The target is a STAS domain-containing protein from Paraburkholderia. Its binding site combines a largely hydrophobic helical patch, charged residues at the edges and neighbouring loops. The binder is an antibody Fv. All structures and binding effects described here were computed, and none was measured.

Target sequence: MAHRDVLSTTLEHRGDALVVTLAGRLDSSVAEKFHQMLRDAIVPTVRRLVIDFNGLDYINSAGLRIVLMVGKQIHGAEGRVIFVGLHGIVEEVFGTCGFLIIFDTAPSLEAALGAP

Starting Fv: VH: DVQLQESGPSLVKPSQTLSLTCSVTGDSFTSKLWSWIRKFPGNRLEYMGYVLNSGFTNYNPSLKSRISITRDTSKNQYYLDLNSVTTEDTATYYCANENFDYWGQGTLVTVSA VL: DIVLTQSPATLSVTPGNSVSLSCRASQSDDGIFHWYQQKSHESPRLLIKAADMRTSGIPSRFSGSGSGTDFTLSINSVETEDFGMYFCQQVSSNPWTFGGGTKLEIK

Backbone model:
């Protein structure tokens, strides 16, 4: 099995937003690489971090920690963090770990990019 | 801009079901988690549980046999049903959105014979 | 259940002075803590989320800190509108629980 099947991450800068599109599984085997990709992409002009979870079917504690750390970084720079496409077990985990209280959600990528 | 409003009876008899409605206006698209919280006499707060837009629920284990939280997306409302109430359930009941940025004003429900 | 113990139960302060409110958890839960303000006859208002993230619209004189079992809400230069009840909440473990509250009152 190719190692590329675990997590696919796509990064796109749109104005002052960074759009992160995830597919597959965000677990311990890919967490550090994912974190490094985000560190490199979050430049000072990023005011909005949008993470699209439509393709993500699994996340564990290591993945959750990365999302929390990066989300706090954006919030500390007075930016916004918005999640799109939460579903299935990932949505349930985000509920039970309190992430839905901490960070915003939107019904679509376009709504997330248009939110004030 | 977002408003939440609790409604329902202010007086319920022991052994009956307490049923409350939270009506939401002003932001029907962004919140995915809808909570009920209650405040007892003496300022003690208790988190009762939540429902996600998907229908998934998570309840305080102390209430799990008696509580039901449901949502009607067509009416922008969500509901609390608490079965078999006793005087210990007398409290002010609040609904709140997922970020807890917006709470209803609270409704006092008294359980008394 | 994670029990949250807030201290002191009542804190008297002269406006302009700074205060710190304590919340201690019975078990370590790695920092998913919220702080609320509730004034008489009002709904709770979220001040600080995730231990140290100030909610939009909350004045910069409010700040949160802490980790593990010990969490602190600081109010620099208390204003008259700050008097009321303050509650901490953990959201890391079901059931989510609140502390018993600290009443902040004028000295």
């Amino acid at each position: 099995m190719a190692h590329r099947d675990v997590l696919s991450t796509t990064l796109e800068h749109r104005g002052d937003a960074l759009v992160v599109t995830l597919a597959g599984r965000l677990d311990s085997s890919v967490a550090e690489k994912f974190h490094q990709m985000l560190r490199d992409a979050i430049v000072p002009t990023v005011r909005r971090l949008v993470i699209d979870f439509n393709g993500l079917d699994y996340i564990n504690s290591a993945g959750l920690r990365i999302v929390l750390m990066v989300g706090k970084q954006i919030h500390g720079a007075e930016g916004r963090v918005i999640f799109v496409g939460l579903h299935g077990i990932v949505e349930e985990v985000f509920g039970t770990c309190g992430f839905l209280i901490i960070f915003d959600t939107a019904p679509s990528l376009e709504a997330a990019l248009g939110a004030p | 801009d977002v408003q939440l409003q609790e409604s329902g009876p202010s007086l319920v008899k022991p052994s009956q079901t307490l049923s409350l409605t939270c009506s939401v206006t002003g932001d029907s698209f962004t919140s995915k988690l809808w909570s009920w919280i209650r405040k007892f006499p003496g300022n003690r707060l208790e988190y009762m549980g939540y429902v996600l837009n998907s229908g998934f629920t998570n309840y305080n284990p102390s209430l799990k046999s008696r509580i039901s939280i449901t949502r009607d997306t067509s009416k922008n409302q969500y509901y609390l049903d608490l079965n078999s109430v006793t005087t210990e359930d007398t409290a002010t009941y609040y609904c709140a959105n997922e970020n807890f940025d917006y709470w209803g004003q609270g409704t006092l429900v008294t359980v008394s014979a | 259940d994670i029990v949250l113990t807030q201290s002191p139960a009542t804190l008297s302060v002269t406006p302009g002075n700074s205060v710190s409110l304590s919340c201690r958890a019975s078990q370590s839960d790695d920092g998913i803590f919220h702080w609320y303000q509730q004034k008489s006859h009002e709904s709770p208002r979220l001040l600080i989320k995730a231990a140290d993230m100030r909610t939009s619209g909350i004045p910069s004189r409010f700040s949160g800190s802490g980790s593990g079992t010990d969490f602190t809400l600081s109010i620099n230069s208390v204003e008259t509108e700050d008097f009321g009840m303050y509650f901490c909440q953990q959201v890391s473990s079901n059931p989510w629980t609140f502390g018993g509250g600290t009443k902040l009152e004028i000295k």

Numbering runs sequentially along each chain rather than following an antibody scheme. The prefixes H: and L: mark heavy- and light-chain residues, and target residues have none.

In the starting model, the heavy chain lay against Glu91, Glu92, Gly95, Thr96 and Leu100 and reached the loop at Asp104 and Thr105. The light chain covered Lys72, His75 and Ile102, and both chains met over Ile101. Each variant was compared with its parent, the best design up to that point.

The first variant was L:Met53Phe/L:Trp96Lys. The methionine, in CDR-L2, rested against Lys72, His75 and Ile102, and the tryptophan, in CDR-L3, against Ile101. Predicted binding was weaker, and the complex could not be modelled with confidence. A charged lysine is probably a poor cover for an isoleucine, although the stiffer phenylalanine may also have fitted badly.

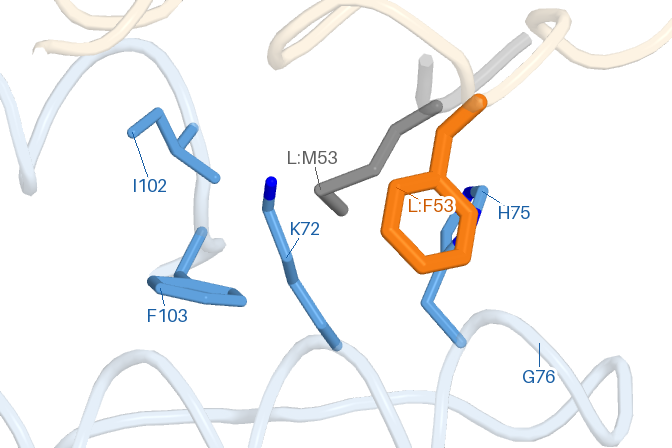
L:Met53Phe is overlaid on the parent's pose near Lys72, His75 and Ile102, with the old side chain gray, the new one orange and target residues blue. Here and below, any dashes link polar atoms that lie close in one sampled model; a bond that most other predictions lack is treated as absent in the text.

H:Leu52Val/H:Asn99Ser/L:Ile32Lys changed three loops. H:Leu52 in CDR-H2 leaned on Glu91, H:Asn99 in CDR-H3 hydrogen-bonded to Asp104, and L:Ile32 in CDR-L1 touched Ile102. The calculation disfavored the combination and gave no reliable pose. Two side chains had been shortened and a charge placed beside a hydrophobic residue, and any of these changes could have been responsible.

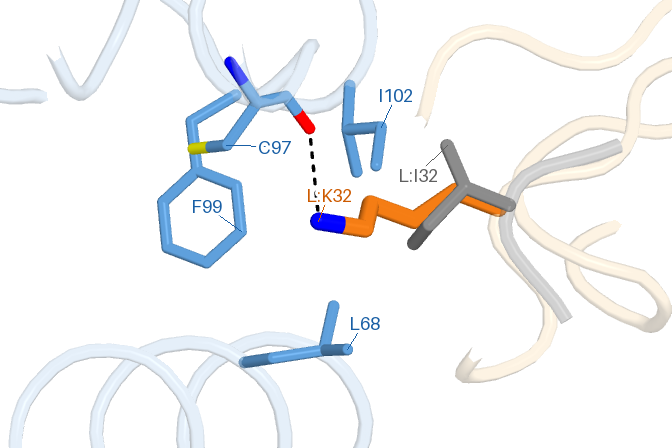
L:Ile32Lys is shown with Leu68, Cys97, Phe99 and Ile102.

H:Leu52Phe/H:Phe100Gln replaced the leucine against Glu91 and the CDR-H3 phenylalanine against Ile101. The result was a predicted loss. H:Phe52 reached both Glu91 and Leu100, H:Gln100 still met Ile101, and CDR-L3 gained contacts with Gly98 and the Thr96 backbone. However, the salt bridge from H:Lys32 to Glu91 disappeared. That loss, or a polar amide against Ile101, may have outweighed the added packing.

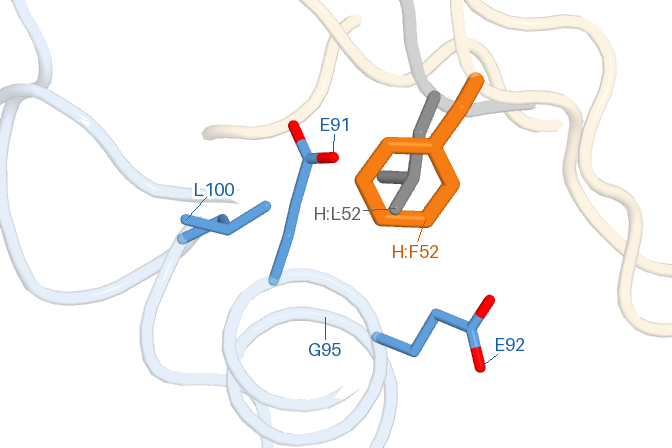
H:Leu52Phe is shown with Glu91, Glu92, Gly95 and Leu100.

In H:Phe29Leu/H:Leu52Val, the contact with Glu91 was altered along with a CDR-H1 residue that only grazed Pro107 and Ala111. Predicted binding was much weaker, with no dependable placement of the Fv. A phenylalanine at this position often supports the fold of CDR-H1, so an indirect effect was plausible, as was poorer reach from the valine.

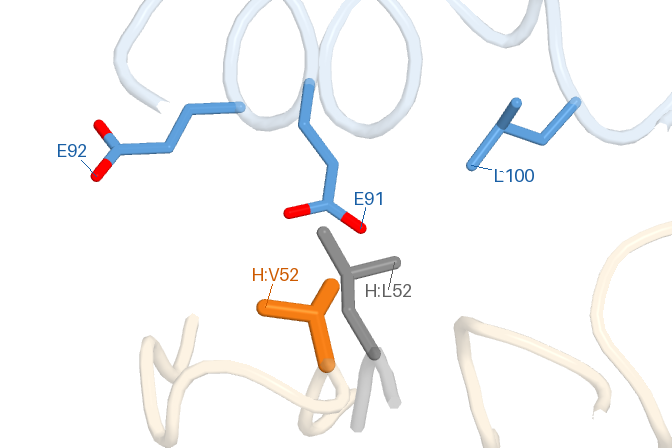
H:Leu52Val is shown with Glu91, Glu92 and Leu100.

H:Ser54Asp/H:Asn58Phe involved two peripheral CDR-H2 residues, which brushed Glu91 and Thr96, respectively. The pair was predicted to impair binding severely, and the pose was uncertain. An aspartate near Glu91 could have been repelled, though the bulky phenylalanine was an equally untested suspect.

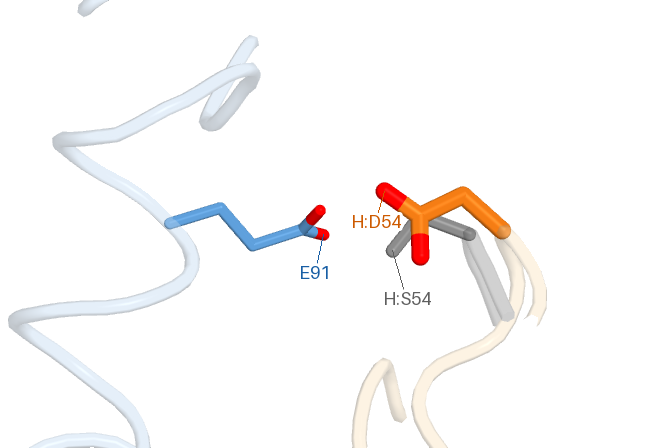
H:Ser54Asp is overlaid on the parent's pose beside Glu91.

H:Phe29Glu/H:Ser54Phe revisited the marginal contacts with Pro107 and Ala111 and with Glu91. It brought a large predicted loss and no trustworthy model. Such light contacts did not explain the size of the effect, but a charge in place of a loop-supporting ring might have distorted CDR-H1.

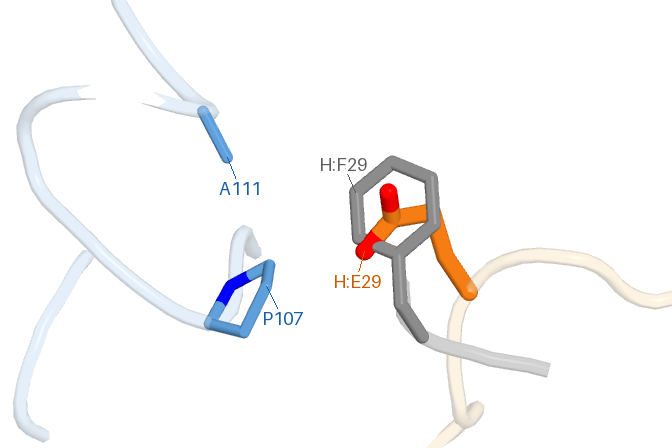
H:Phe29Glu is shown with Pro107 and Ala111.

L:Ile32Val/L:Arg54His trimmed the side chain on Ile102 and replaced a CDR-L2 arginine whose backbone hydrogen-bonded to His75. The calculation strongly disfavored this variant and left its orientation unresolved. Histidine could in principle keep a backbone bond, so thinner packing on Ile102 or a change in the shape of CDR-L2 were possible causes.

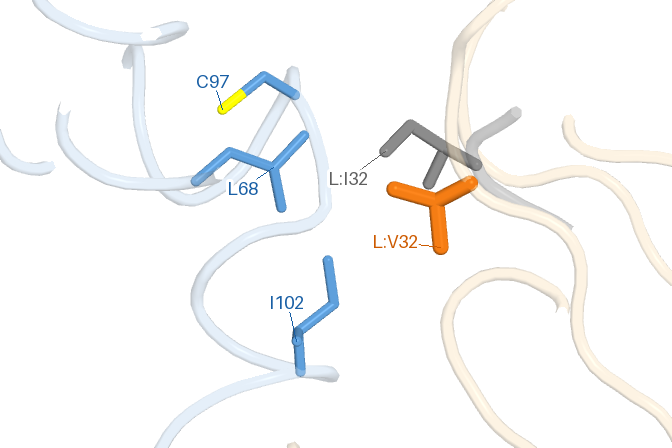
L:Ile32Val is shown with Leu68, Cys97 and Ile102.

H:Asn99Met/L:Ala50Trp replaced the partner of Asp104 and a CDR-L2 alanine that sat against Ile102 while its backbone bonded to Lys72. Predicted binding became far weaker, and no convincing pose emerged. There was probably little room for tryptophan where alanine already touched the target, and methionine offered no equivalent of the amide's hydrogen bonding.

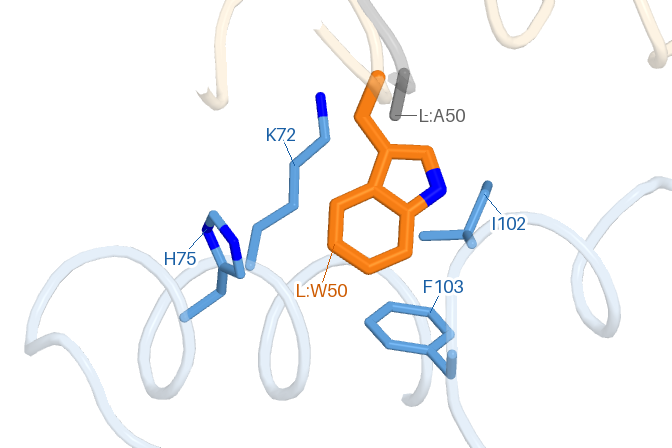
L:Ala50Trp is overlaid on the parent's pose among Lys72, His75, Ile102 and Phe103.

H:Ser31Val/H:Ser54Lys exchanged a CDR-H1 serine just within reach of Thr105 and the serine near Glu91. These substitutions were predicted to impair binding, and the model was too uncertain to assign contacts. Lysine might have been expected to pair with Glu91, but any such benefit was not enough, and the cause of the loss remained unclear.

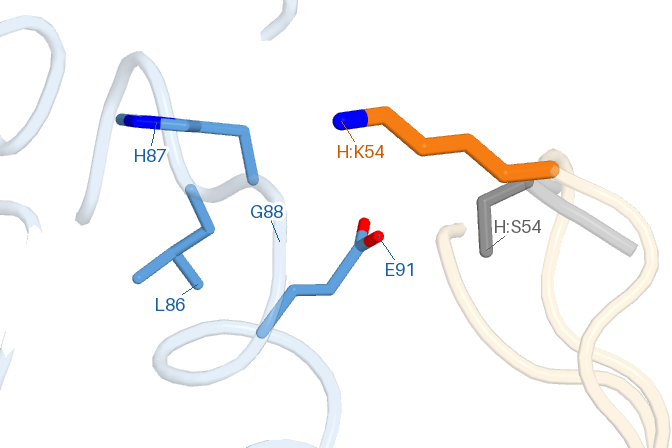
H:Ser54Lys is overlaid on the parent's pose near Leu86, His87, Gly88 and Glu91.

H:Leu52Val/H:Asn99Tyr/L:Ile32Leu altered the residues facing Glu91, Asp104 and Ile102. The predicted loss was large, again without a reliable pose. Tyrosine may have crowded the target loop, and leucine branches differently from isoleucine. H:Leu52Val had now appeared in three disfavored variants, though never alone.

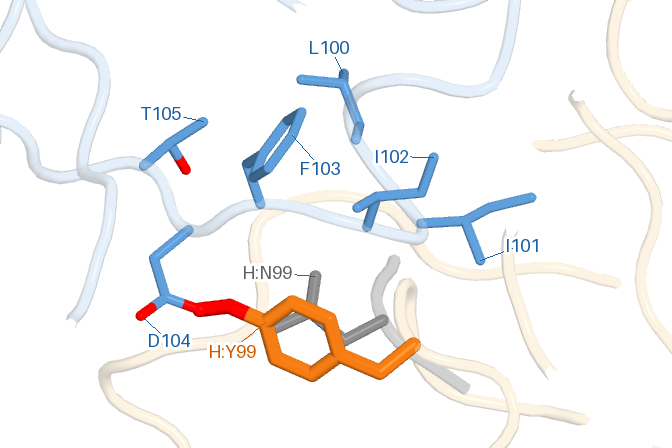
H:Asn99Tyr is shown with the segment from Leu100 to Thr105.

H:Lys32Arg/H:Asn99Lys changed the CDR-H1 lysine, which formed a salt bridge with Glu91 and touched Thr105, together with the asparagine bonded to Asp104. Predicted binding was stronger, and this variant became the parent. H:Arg32 kept the salt bridge and added a hydrogen bond to the Leu86 backbone, as its branched guanidinium group is well suited to do. H:Lys99 bonded to the backbones of Leu100 and Phe103 and lay against Ile101. Heavy-chain packing spread over Glu92, Gly95 and Thr96, while H:Glu98 lost its bond to Thr105. Both new residues probably helped by donating hydrogen bonds to exposed carbonyls, but their contributions could not be separated.

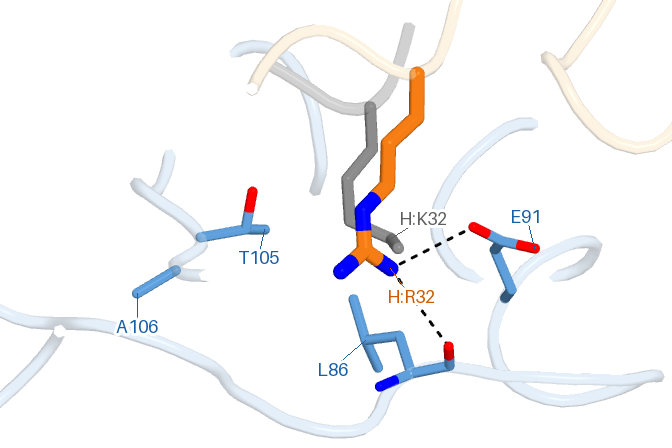
H:Lys32Arg is shown with Leu86, Glu91, Thr105 and Ala106.

H:Glu98Asp/L:Lys49His shortened the CDR-H3 glutamate, now resting on Leu100, and replaced a framework lysine that both touched Ile102 and bonded to its backbone. The calculation favored the parent. H:Asp98 scarcely reached Leu100, and L:His49 kept the packing but not the hydrogen bond. H:Lys99 traded its bond to Leu100 for a salt bridge with Asp104. L:Ile32 gained contact with Gly98, but L:Met53 left Ile102 and H:Leu52 left Glu92. Both replacements seemed too short to do their predecessors' work.

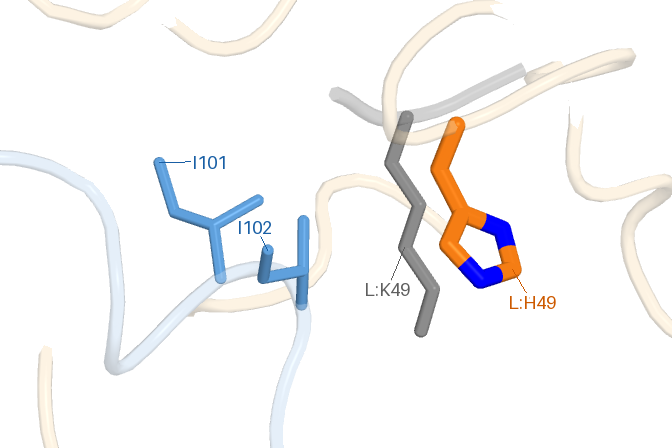
L:Lys49His is shown with Ile101 and Ile102.

H:Ser54Tyr/L:Asp52Arg paired another change near Glu91 with a charge reversal at the CDR-L2 aspartate, the salt-bridge partner of Lys72. Predicted binding was much weaker. The tyrosine settled against Glu91, but the arginine found no stable partner. L:Lys49 also lost its hold on Ile102, and H:Tyr50 its packing on Thr96. Placing a positive charge opposite Lys72 probably loosened the light chain's edge of the interface.

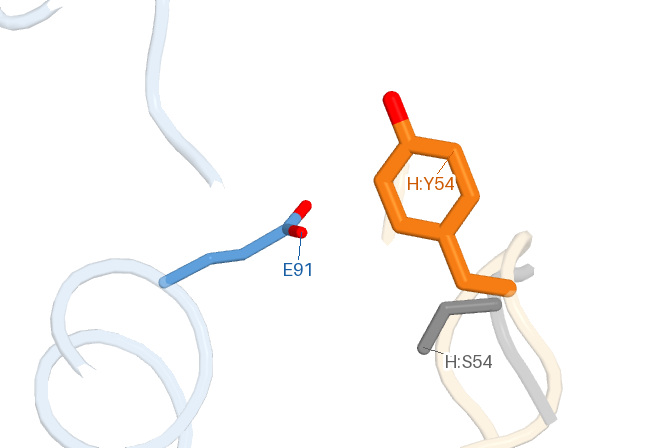
H:Ser54Tyr is shown beside Glu91.

H:Glu98Gln/L:Val91Thr made two polar changes with little difference in size. In the parent, the glutamate lay on Leu100, and the CDR-L3 valine only skimmed Thr96, Cys97, Gly98 and Ile101. The predicted gain was large, and both substitutions were carried forward. H:Gln98 retained the packing and hydrogen-bonded to Thr105 and the Leu100 backbone. L:Thr91 packed against Ile101 and made a main-chain hydrogen bond with Gly98. H:Lys99 shifted from Leu100 and Ile101 to a salt bridge with Asp104, and H:Tyr50 stopped packing on Thr96. Unlike glutamate or aspartate, glutamine can donate a hydrogen bond to a carbonyl, which probably suited this pocket, although the threonine may have shared the credit.

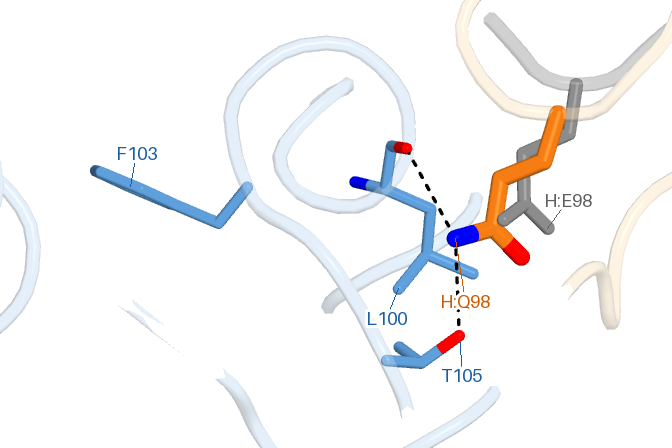
H:Glu98Gln is shown with Leu100, Phe103 and Thr105.

H:Leu33Met/H:Lys99Asn/H:Phe100Met changed the CDR-H1 leucine on Gly95 and Leu100, the lysine paired with Asp104, and the phenylalanine on Ile101. The combination was predicted to improve binding and was kept. H:Met33 touched Leu100 but not Gly95, and H:Met100 stayed on Ile101. The restored asparagine now bonded to the backbones of Leu100, Ile101 and Phe103, and H:Gln98 also reached the Phe103 backbone, while L:Trp96 lost a bond to the Thr96 backbone. The flexible methionines may have let CDR-H3 settle against the target's main chain. Asparagine's different role from the start suggested that this position depended on its neighbours.

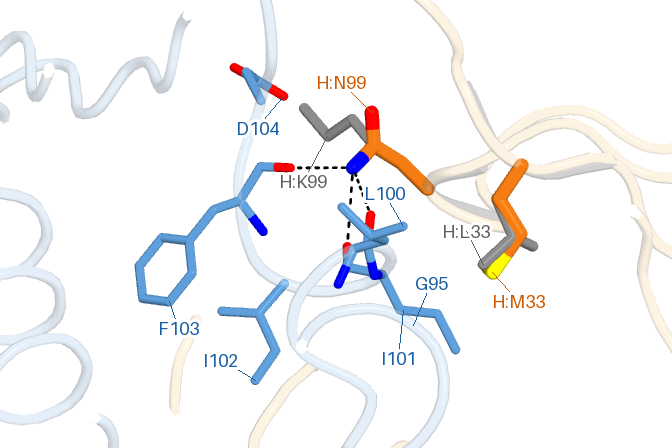
H:Lys99Asn and H:Leu33Met are shown with Gly95 and the segment from Leu100 to Asp104.

That variant was the best overall, with a confidently modelled interface and much stronger predicted binding than the start. Its net substitutions were H:Lys32Arg/H:Leu33Met/H:Glu98Gln/H:Phe100Met/L:Val91Thr.

Final Fv: VH: DVQLQESGPSLVKPSQTLSLTCSVTGDSFTSRMWSWIRKFPGNRLEYMGYVLNSGFTNYNPSLKSRISITRDTSKNQYYLDLNSVTTEDTATYYCANQNMDYWGQGTLVTVSA VL: DIVLTQSPATLSVTPGNSVSLSCRASQSDDGIFHWYQQKSHESPRLLIKAADMRTSGIPSRFSGSGSGTDFTLSINSVETEDFGMYFCQQTSSNPWTFGGGTKLEIK

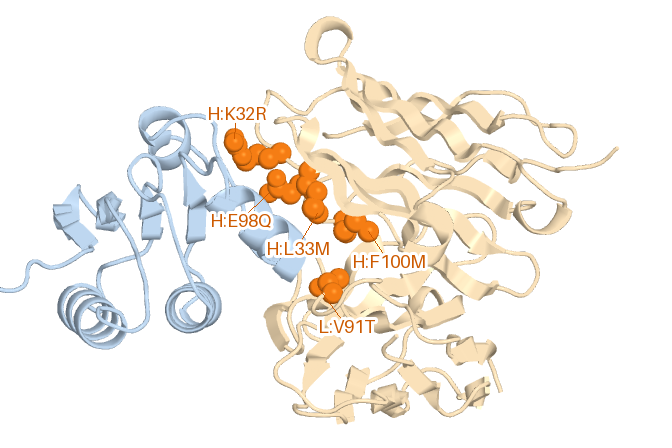
The final complex is shown with the target pale blue, the binder pale orange and the side chains that differ from the start as orange spheres.

For this target, the predictions favor nonpolar cover over Leu100, Ile101 and Ile102, supplied by H:Met33, H:Met100, L:Ile32, L:Ala50, L:Met53 and L:Trp96. Beside that patch, they favor hydrogen-bond donors for the backbone from Leu100 to Phe103, namely amides at H:98 and H:99 and the long lysine at L:49. A small threonine suits L:91. The edges call for complementary charges, with arginine at H:32 facing Glu91 and aspartate at L:52 facing Lys72, while H:Tyr50, H:Leu52 and H:Phe56 line the helix from Glu91 to Thr96.

The calculations argue against reversing the charge opposite Lys72, placing charges on the isoleucines, adding bulk at L:50 or shortening side chains that already reach the target. Every variant that altered H:Phe29, H:Leu52, H:Ser54 or L:Ile32 was also disfavored. Because substitutions were always made together, these preferences are inferences from combinations.